# Designing a minibinder for a winged helix-turn-helix regulator

The target is a winged helix-turn-helix transcriptional regulator from a Chloroflexota bacterium.

Target sequence: MGVKTDERRFEPGFVALVTQLNKAIHRRSSEELLGMRLKPYVTLGYIRDHPGVAQGDLEAAMFMDANAVVLLLNELETARYVVRRRDPQDRRRHIVELTTAGRHARERADRAREGLEDEVLSGISPEERKTLRRLLERILDSLLQPASEARA

Starting binder: SPKVALARRNIAARQDWTGEKSTEKMRERVKRQAAKSPKAKADTIWLLSEIAGVPKEDVEQALKAAGLIS

The predicted pose of the binder on its target:
């Protein structure tokens, strides 16, 4: 019994609070944080790291079917983040290239993603962050036990 | 174990990414893709790290513990 008072009737319980936090963080950690949707973000990173990647190679690398890759690349081209050109050595291959704008957009998103934890926890002292982490890990460990170890 | 539980989360993230409803089909797809080559293995680990925002080292350890990569 760590807290007393009549006010408890209007305070969210732990589960409700975690749900609210998850939604707030998720809104910050997806489109708003990155300045783009997650699939564009991930795909730009792959193209950056694999110069000369063919459109067909993205299907396997991104776990996406051909139609989904075409639609995604259309979106990225419309945003001027990528360009496509035919491989001069194989007219059936389209090479996907990152533009300067695409590189900068990915770099901004990378920095934002790297800073998310500090942003979310900005009002929490380093000591409090350590305690919070330990407590959340204990709860998570309890909840993620395999079914063979858990009892109903 | 905690590593098996993390591997389950990794599979779920790929299901959300692809729209695949069958956990068994997704597990087999991840395993099959990662086995094709060292590059395919690295790409598989990398993709999940990017989707989930989790370090590649942790993803690799979790997938090994679940028997999805070697």
């Amino acid at each position: 019994m760590g807290v007393k008072t009549d006010e408890r009737r209007f305070e969210p319980g732990f589960v409700a609070l975690v749900t609210q936090l998850n939604k707030a963080i998720h809104r910050r950690s997806s489109e708003e944080l990155l300045g783009m949707r997650l699939k564009p973000y991930v795909t730009l990173g792959y193209i950056r790291d694999h110069p000369g990647v063919a459109q067909g190679d993205l299907e396997a690398a991104m776990f996406m079917d051909a139609n989904a890759v075409v639609l995604l690349l259309n979106e990225l081209e419309t945003a001027r983040y990528v360009v496509r050109r035919r491989d001069p050595q194989d007219r059936r291959r389209h090479i996907v290239e990152l533009t300067t704008a695409g590189r900068h957009a990915r770099e901004r998103a990378d920095r934002a993603r790297e800073g998310l934890e500090d942003e979310v926890l900005s009002g929490i002292s380093p000591e409090e962050r350590k305690t919070l982490r330990r407590l959340l890990e204990r709860i998570l460990d309890s909840l993620l036990q395999p079914a063979s170890e858990a009892r109903a | 174990s905690p590593k098996v539980a993390l591997a389950r989360r990794n599979i779920a993230a790929r299901q959300d990414w692809t729209g695949e409803k069958s956990t068994e089909k997704m597990r087999e797809r991840v395993k099959r893709q990662a086995a094709k080559s060292p590059k395919a293995k690295a790409d598989t680990i990398w993709l999940l790290s990017e989707i989930a925002g989790v370090p590649k080292e942790d993803v690799e350890q979790a997938l090994k513990a679940a028997g999805l990569i070697s």

All structures and effects here are computed rather than measured, with each outcome drawn from comparing the scores of predicted interfaces.

## Helices 1 and 2, opposite the target's M62 and F63

Problem: What does W17L, in the binder's first helix, do to the starting design?

Solution: It causes a large predicted loss. W17 rests against the target's L38, K39, V42 and M62, hydrogen-bonds to the M62 backbone, and uses its own backbone to bond with K39. The mutant cannot be placed reliably, suggesting that leucine is too small for this site.

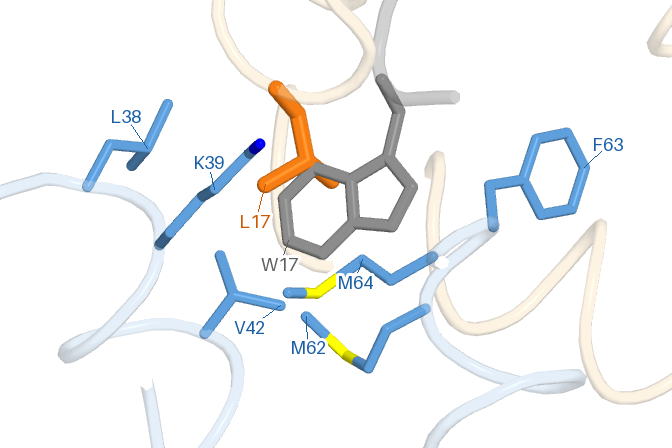
W17L, with the old side chain in gray, the new one in orange, and target residues including L38, V42 and M62 in blue. Throughout, dashed lines are the polar contacts of just the one model drawn; the discussion ignores those that don't recur across predictions.

Problem: How does an aromatic replacement, W17F, compare?

Solution: It is predicted to bind more weakly. Phenylalanine keeps the contacts with the target's L38, K39 and V42, but the pose shifts, and both the packing and the hydrogen bond at M62 disappear. Tryptophan's larger ring and its NH donor probably matter.

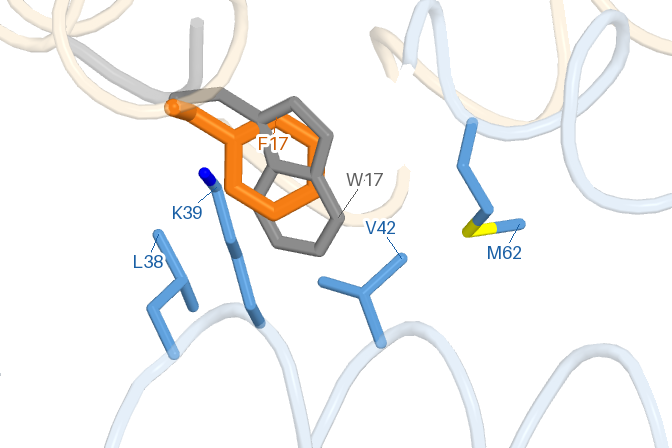
W17F beside target L38, K39, V42 and M62, with the old binder overlaid on the new pose.

Problem: What happens with V30N, in helix 2?

Solution: The mutant is far inferior by the score. V30 lies against the target's F63, whereas asparagine yields no dependable binding arrangement. A polar amide is probably a poor partner for that nonpolar ring.

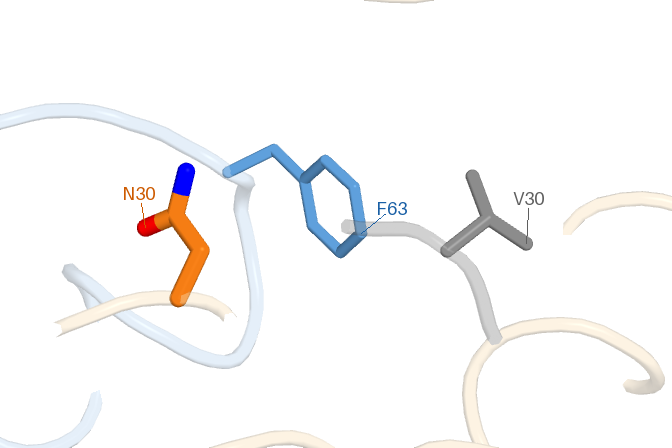
V30N near target F63, with the mutant overlaid on the earlier pose.

Problem: And a smaller side chain, V30S?

Solution: This too is a large predicted loss. Valine's contact with the target's F63 again gives way to an uncertain pose. Together, the two polar substitutions suggest that this position needs a hydrophobic side chain.

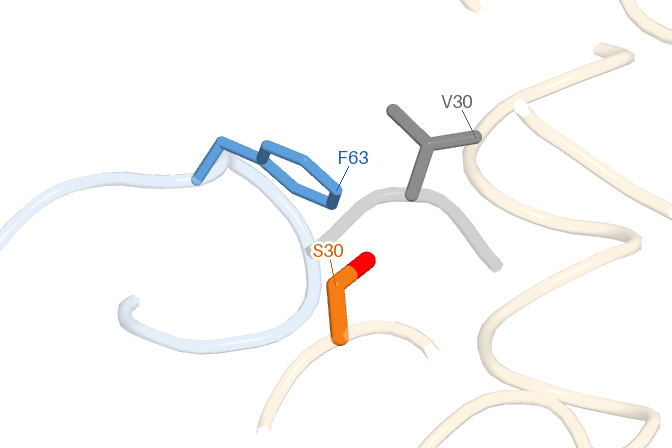
V30S near target F63, with the mutant overlaid on the earlier pose.

## The N-terminus and the contact helices

Problem: Does S1A, in the binder's opening loop, make a difference?

Solution: Yes, predicted binding weakens. Serine grazes the target's L144 and E149, while alanine only brushes D141. Elsewhere, binder V30 loses contact with target F63, which may account for the loss, though the link to residue 1 is unclear.

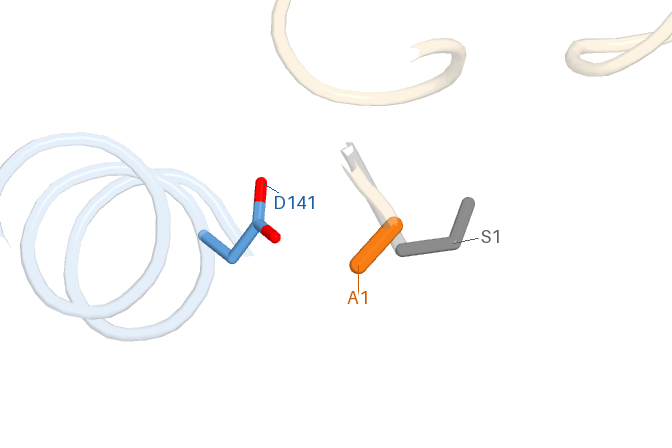
S1A near target D141, with the old binder overlaid on the new pose.

Problem: What comes of reversing a charge in helix 2 with R29D?

Solution: The result is a predicted loss. Arginine lies against the target's F63, and with aspartate the binder's placement becomes uncertain. Arginine's long hydrocarbon stem likely covers the ring in a way that short aspartate cannot.

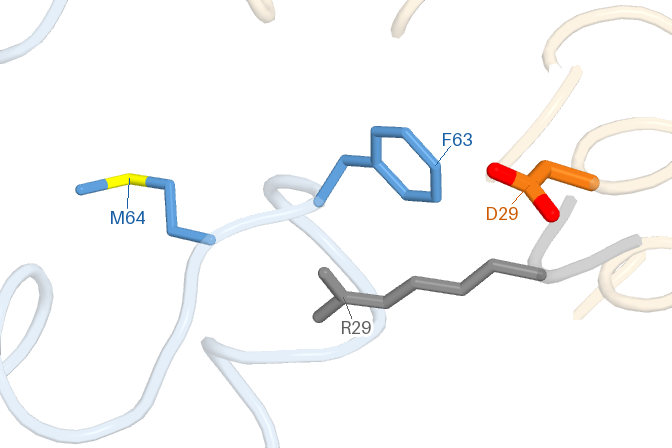
R29D beside target F63 and M64.

Problem: How does the flexible side chain of W17M fare in helix 1?

Solution: The mutant is predicted to bind far more weakly. Where tryptophan fits against the target's L38, K39, V42 and M62, methionine gives no trustworthy pose. As with leucine, being hydrophobic appears insufficient.

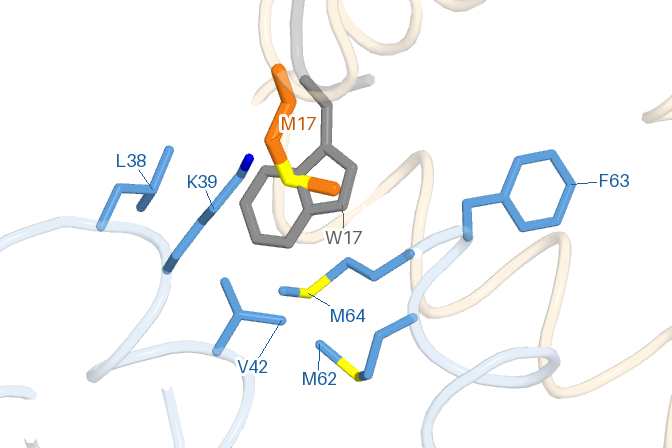
W17M overlaid on the earlier pose, among target residues including L38, K39, V42 and M62.

Problem: What about trimming a carbon from helix 3 with I51V?

Solution: It is inferior by the score, so the starting sequence remains the working design. The I51 backbone hydrogen-bonds to the target's R113, which valine scarcely reaches. The smaller side chain may alter how the helix sits.

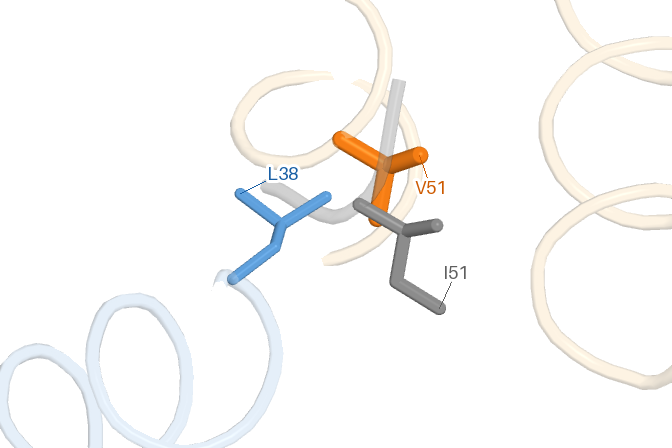
I51V near target L38.

Problem: What does another charge reversal in helix 2, R27E, do?

Solution: It brings a predicted gain and becomes the working design. Neither side chain touches the target consistently. Binder E50 gains a salt bridge to target R113, while binder R14 and W17 stop packing against target F63 and M62, respectively. The benefit is presumably indirect, and these contacts do not fully explain it.

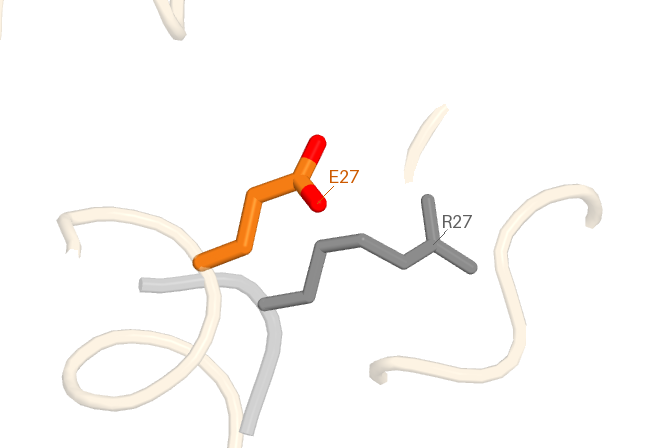
R27E, with no target residue close enough to draw.

Problem: With R27E carried forward, how does N10L in helix 1 perform?

Solution: Predicted binding is about the same, and the substitution is not kept. Neither residue holds a target contact, but the pose shifts. Binder A5 meets target D141, and binder R8 meets L144 and P146. Meanwhile, binder V30 and L47 leave target F63, and binder E50 leaves V42. These changes may cancel out.

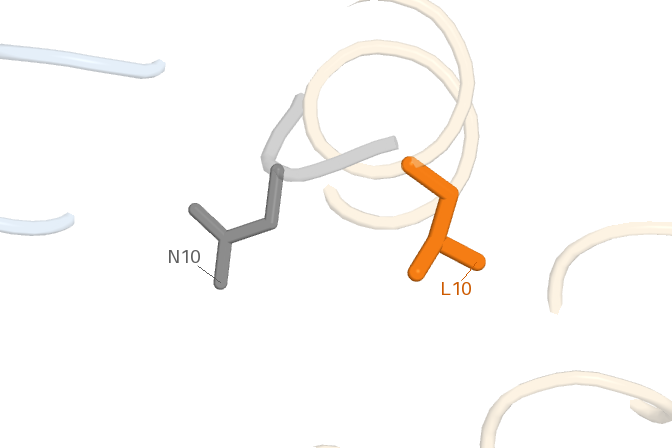
N10L, with the old binder overlaid on the new pose and no target residue nearby.

Problem: How does W17F behave alongside R27E?

Solution: Here the predicted loss is large. Phenylalanine retains the contacts with target L38, K39 and V42 but again lacks the hydrogen bond to the M62 backbone, which supports a role for tryptophan's NH. Binder E50 also loses its packing against target V42 and its salt bridge to R113.

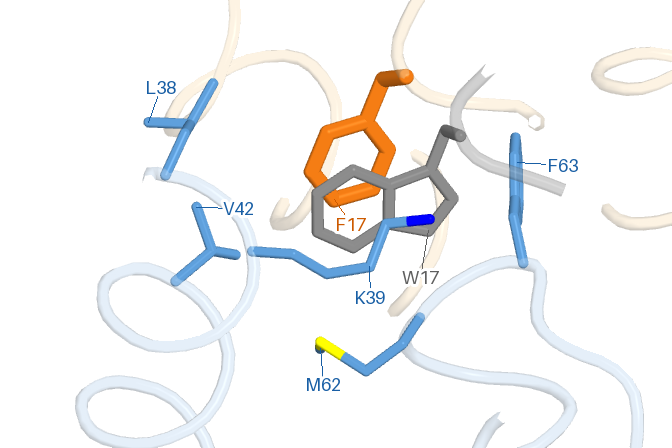
W17F among target L38, K39, V42, M62 and F63.

Problem: What does a neutral amide do in helix 2, with R29N?

Solution: The mutant is inferior to the working design by the score. Asparagine only skims the target's F63, which arginine covered, and binder M26 loses that ring too. As with aspartate, the side chain seems too short.

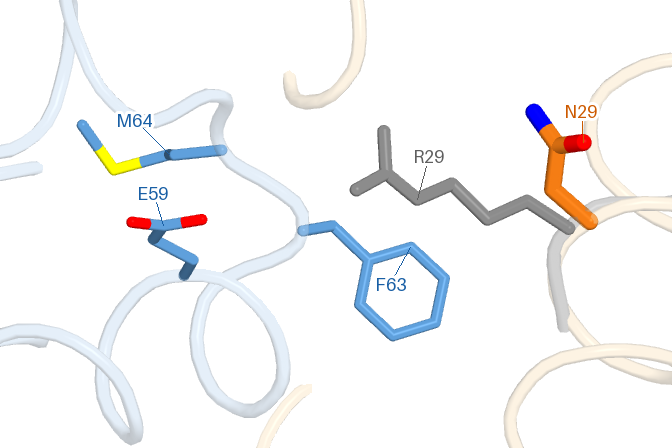
R29N near target E59, F63 and M64.

## Along helix 1 and the binder's outer surface

Problem: Does adding a charge to helix 1 with V4K matter?

Solution: The score hardly moves, so V4 stays. Neither residue engages the target steadily. Target R113 trades its salt bridge with binder E50 for a hydrogen bond to the binder's I51 backbone, apparently an even exchange.

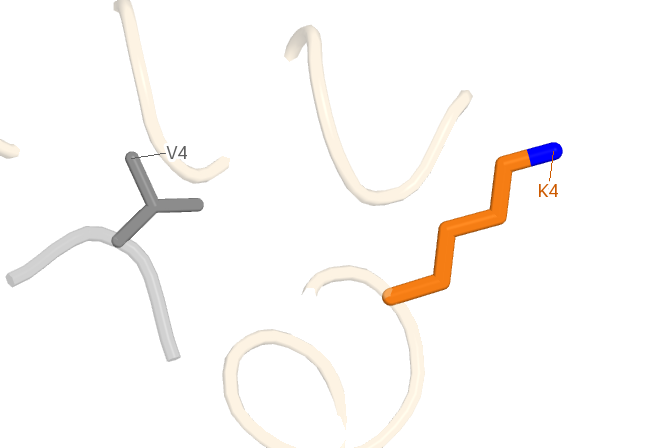
V4K, with the old binder overlaid on the new pose and no target residue nearby.

Problem: What follows from Q61E, in helix 4?

Solution: Predicted binding is essentially unchanged, and Q61 stays. Neither glutamine nor glutamate makes a lasting target contact, so the added charge probably has little influence on the interface.

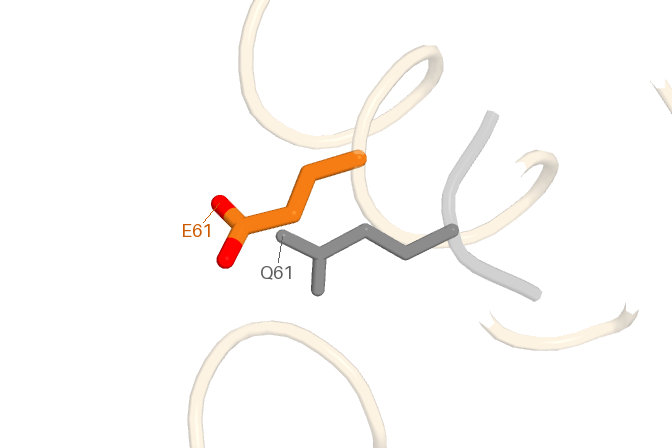
Q61E, with no target residue close enough to draw.

Problem: How does L6I, which moves a side-chain branch in helix 1, compare?

Solution: It scores about level with the working design and is not adopted. Both isomers rest against the target's L140, so this hydrophobic contact seems to tolerate either shape.

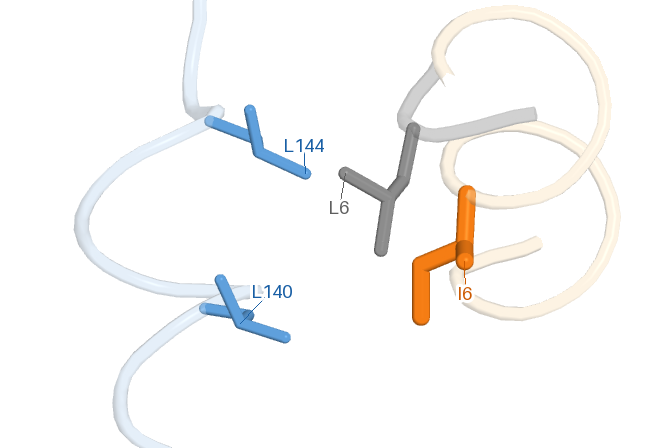
L6I beside target L140 and L144.

Problem: What happens when R14L removes a charge from helix 1?

Solution: The mutant is predicted to bind far more tightly and becomes the working design. Arginine only brushed the target's L38, whereas leucine settles against F63, plausibly burying more of its nonpolar ring. Binder R8 also gains packing against target L144 and P146 and a salt bridge to E149. Together, these appear to outweigh binder E50 losing its salt bridge and backbone hydrogen bond to target R113.

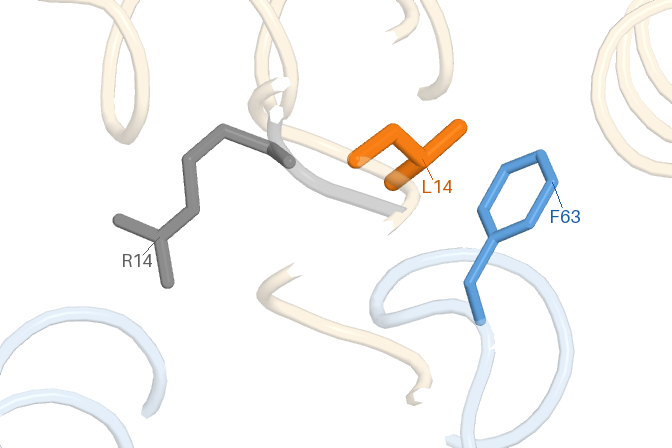
R14L beside target F63, with the old binder overlaid on the new pose.

Problem: With R14L and R27E in place, what does E28K in helix 2 do?

Solution: There is no appreciable predicted change, and E28 stays. Neither residue has a stable target partner, which may be why either charge is tolerated.

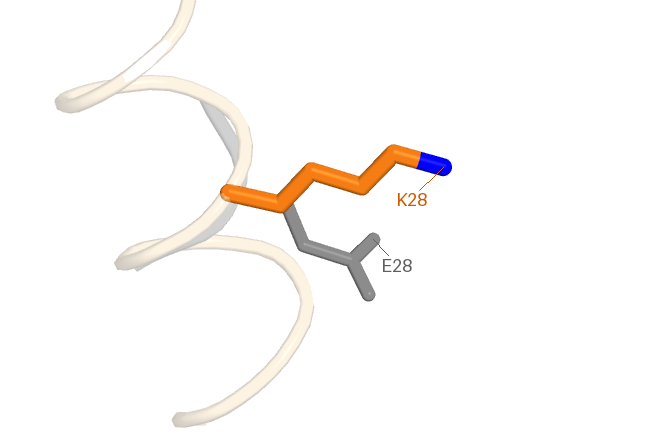
E28K, with no target residue close enough to draw.

## The whole interface

The best design combines R14L and R27E. It is far superior to the start by the score, and its interface is predicted with confidence.

Final binder: SPKVALARRNIAALQDWTGEKSTEKMEERVKRQAAKSPKAKADTIWLLSEIAGVPKEDVEQALKAAGLIS

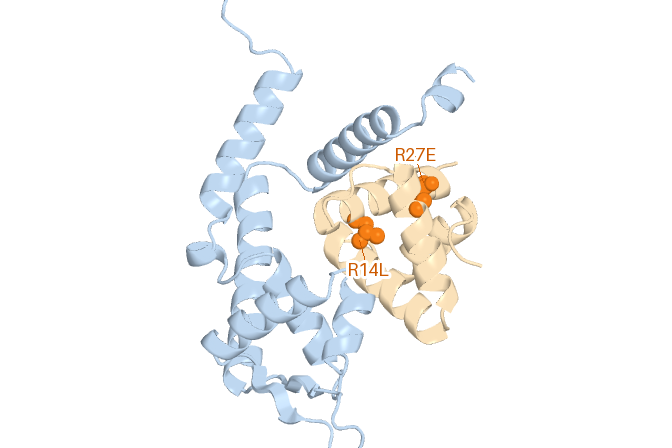
The final complex, with the target in pale blue, the binder in pale orange, and the R14L and R27E side chains as orange spheres.

The predictions favor a binder that surrounds the target's F63 with nonpolar surface. Binder L14, T18, M26, R29, V30, Q33, T44 and L47 all meet that residue. Among the side chains tried, leucine is preferred at 14, long arginine at 29 and hydrophobic valine at 30. Position 17 favors tryptophan, which lies against target L38, K39 and V42 while hydrogen-bonding to the M62 backbone.

Other modelled contacts, untested by substitution, extend the interface. Binder R8 and R9 form salt bridges with target E149 and D141, respectively, and both lean on L144. In helix 3, binder K39 and D43 hydrogen-bond to target Y46, binder W46 covers the patch around target V42 and Y46, and binder E50 pairs with target R106.

Away from direct contact, the predictions favor glutamate over arginine at binder position 27, and they are indifferent to the substitutions tried at 4, 10, 28 and 61. They argue against S1A and I51V, against short polar residues at 29 or 30, and against giving up the tryptophan at 17.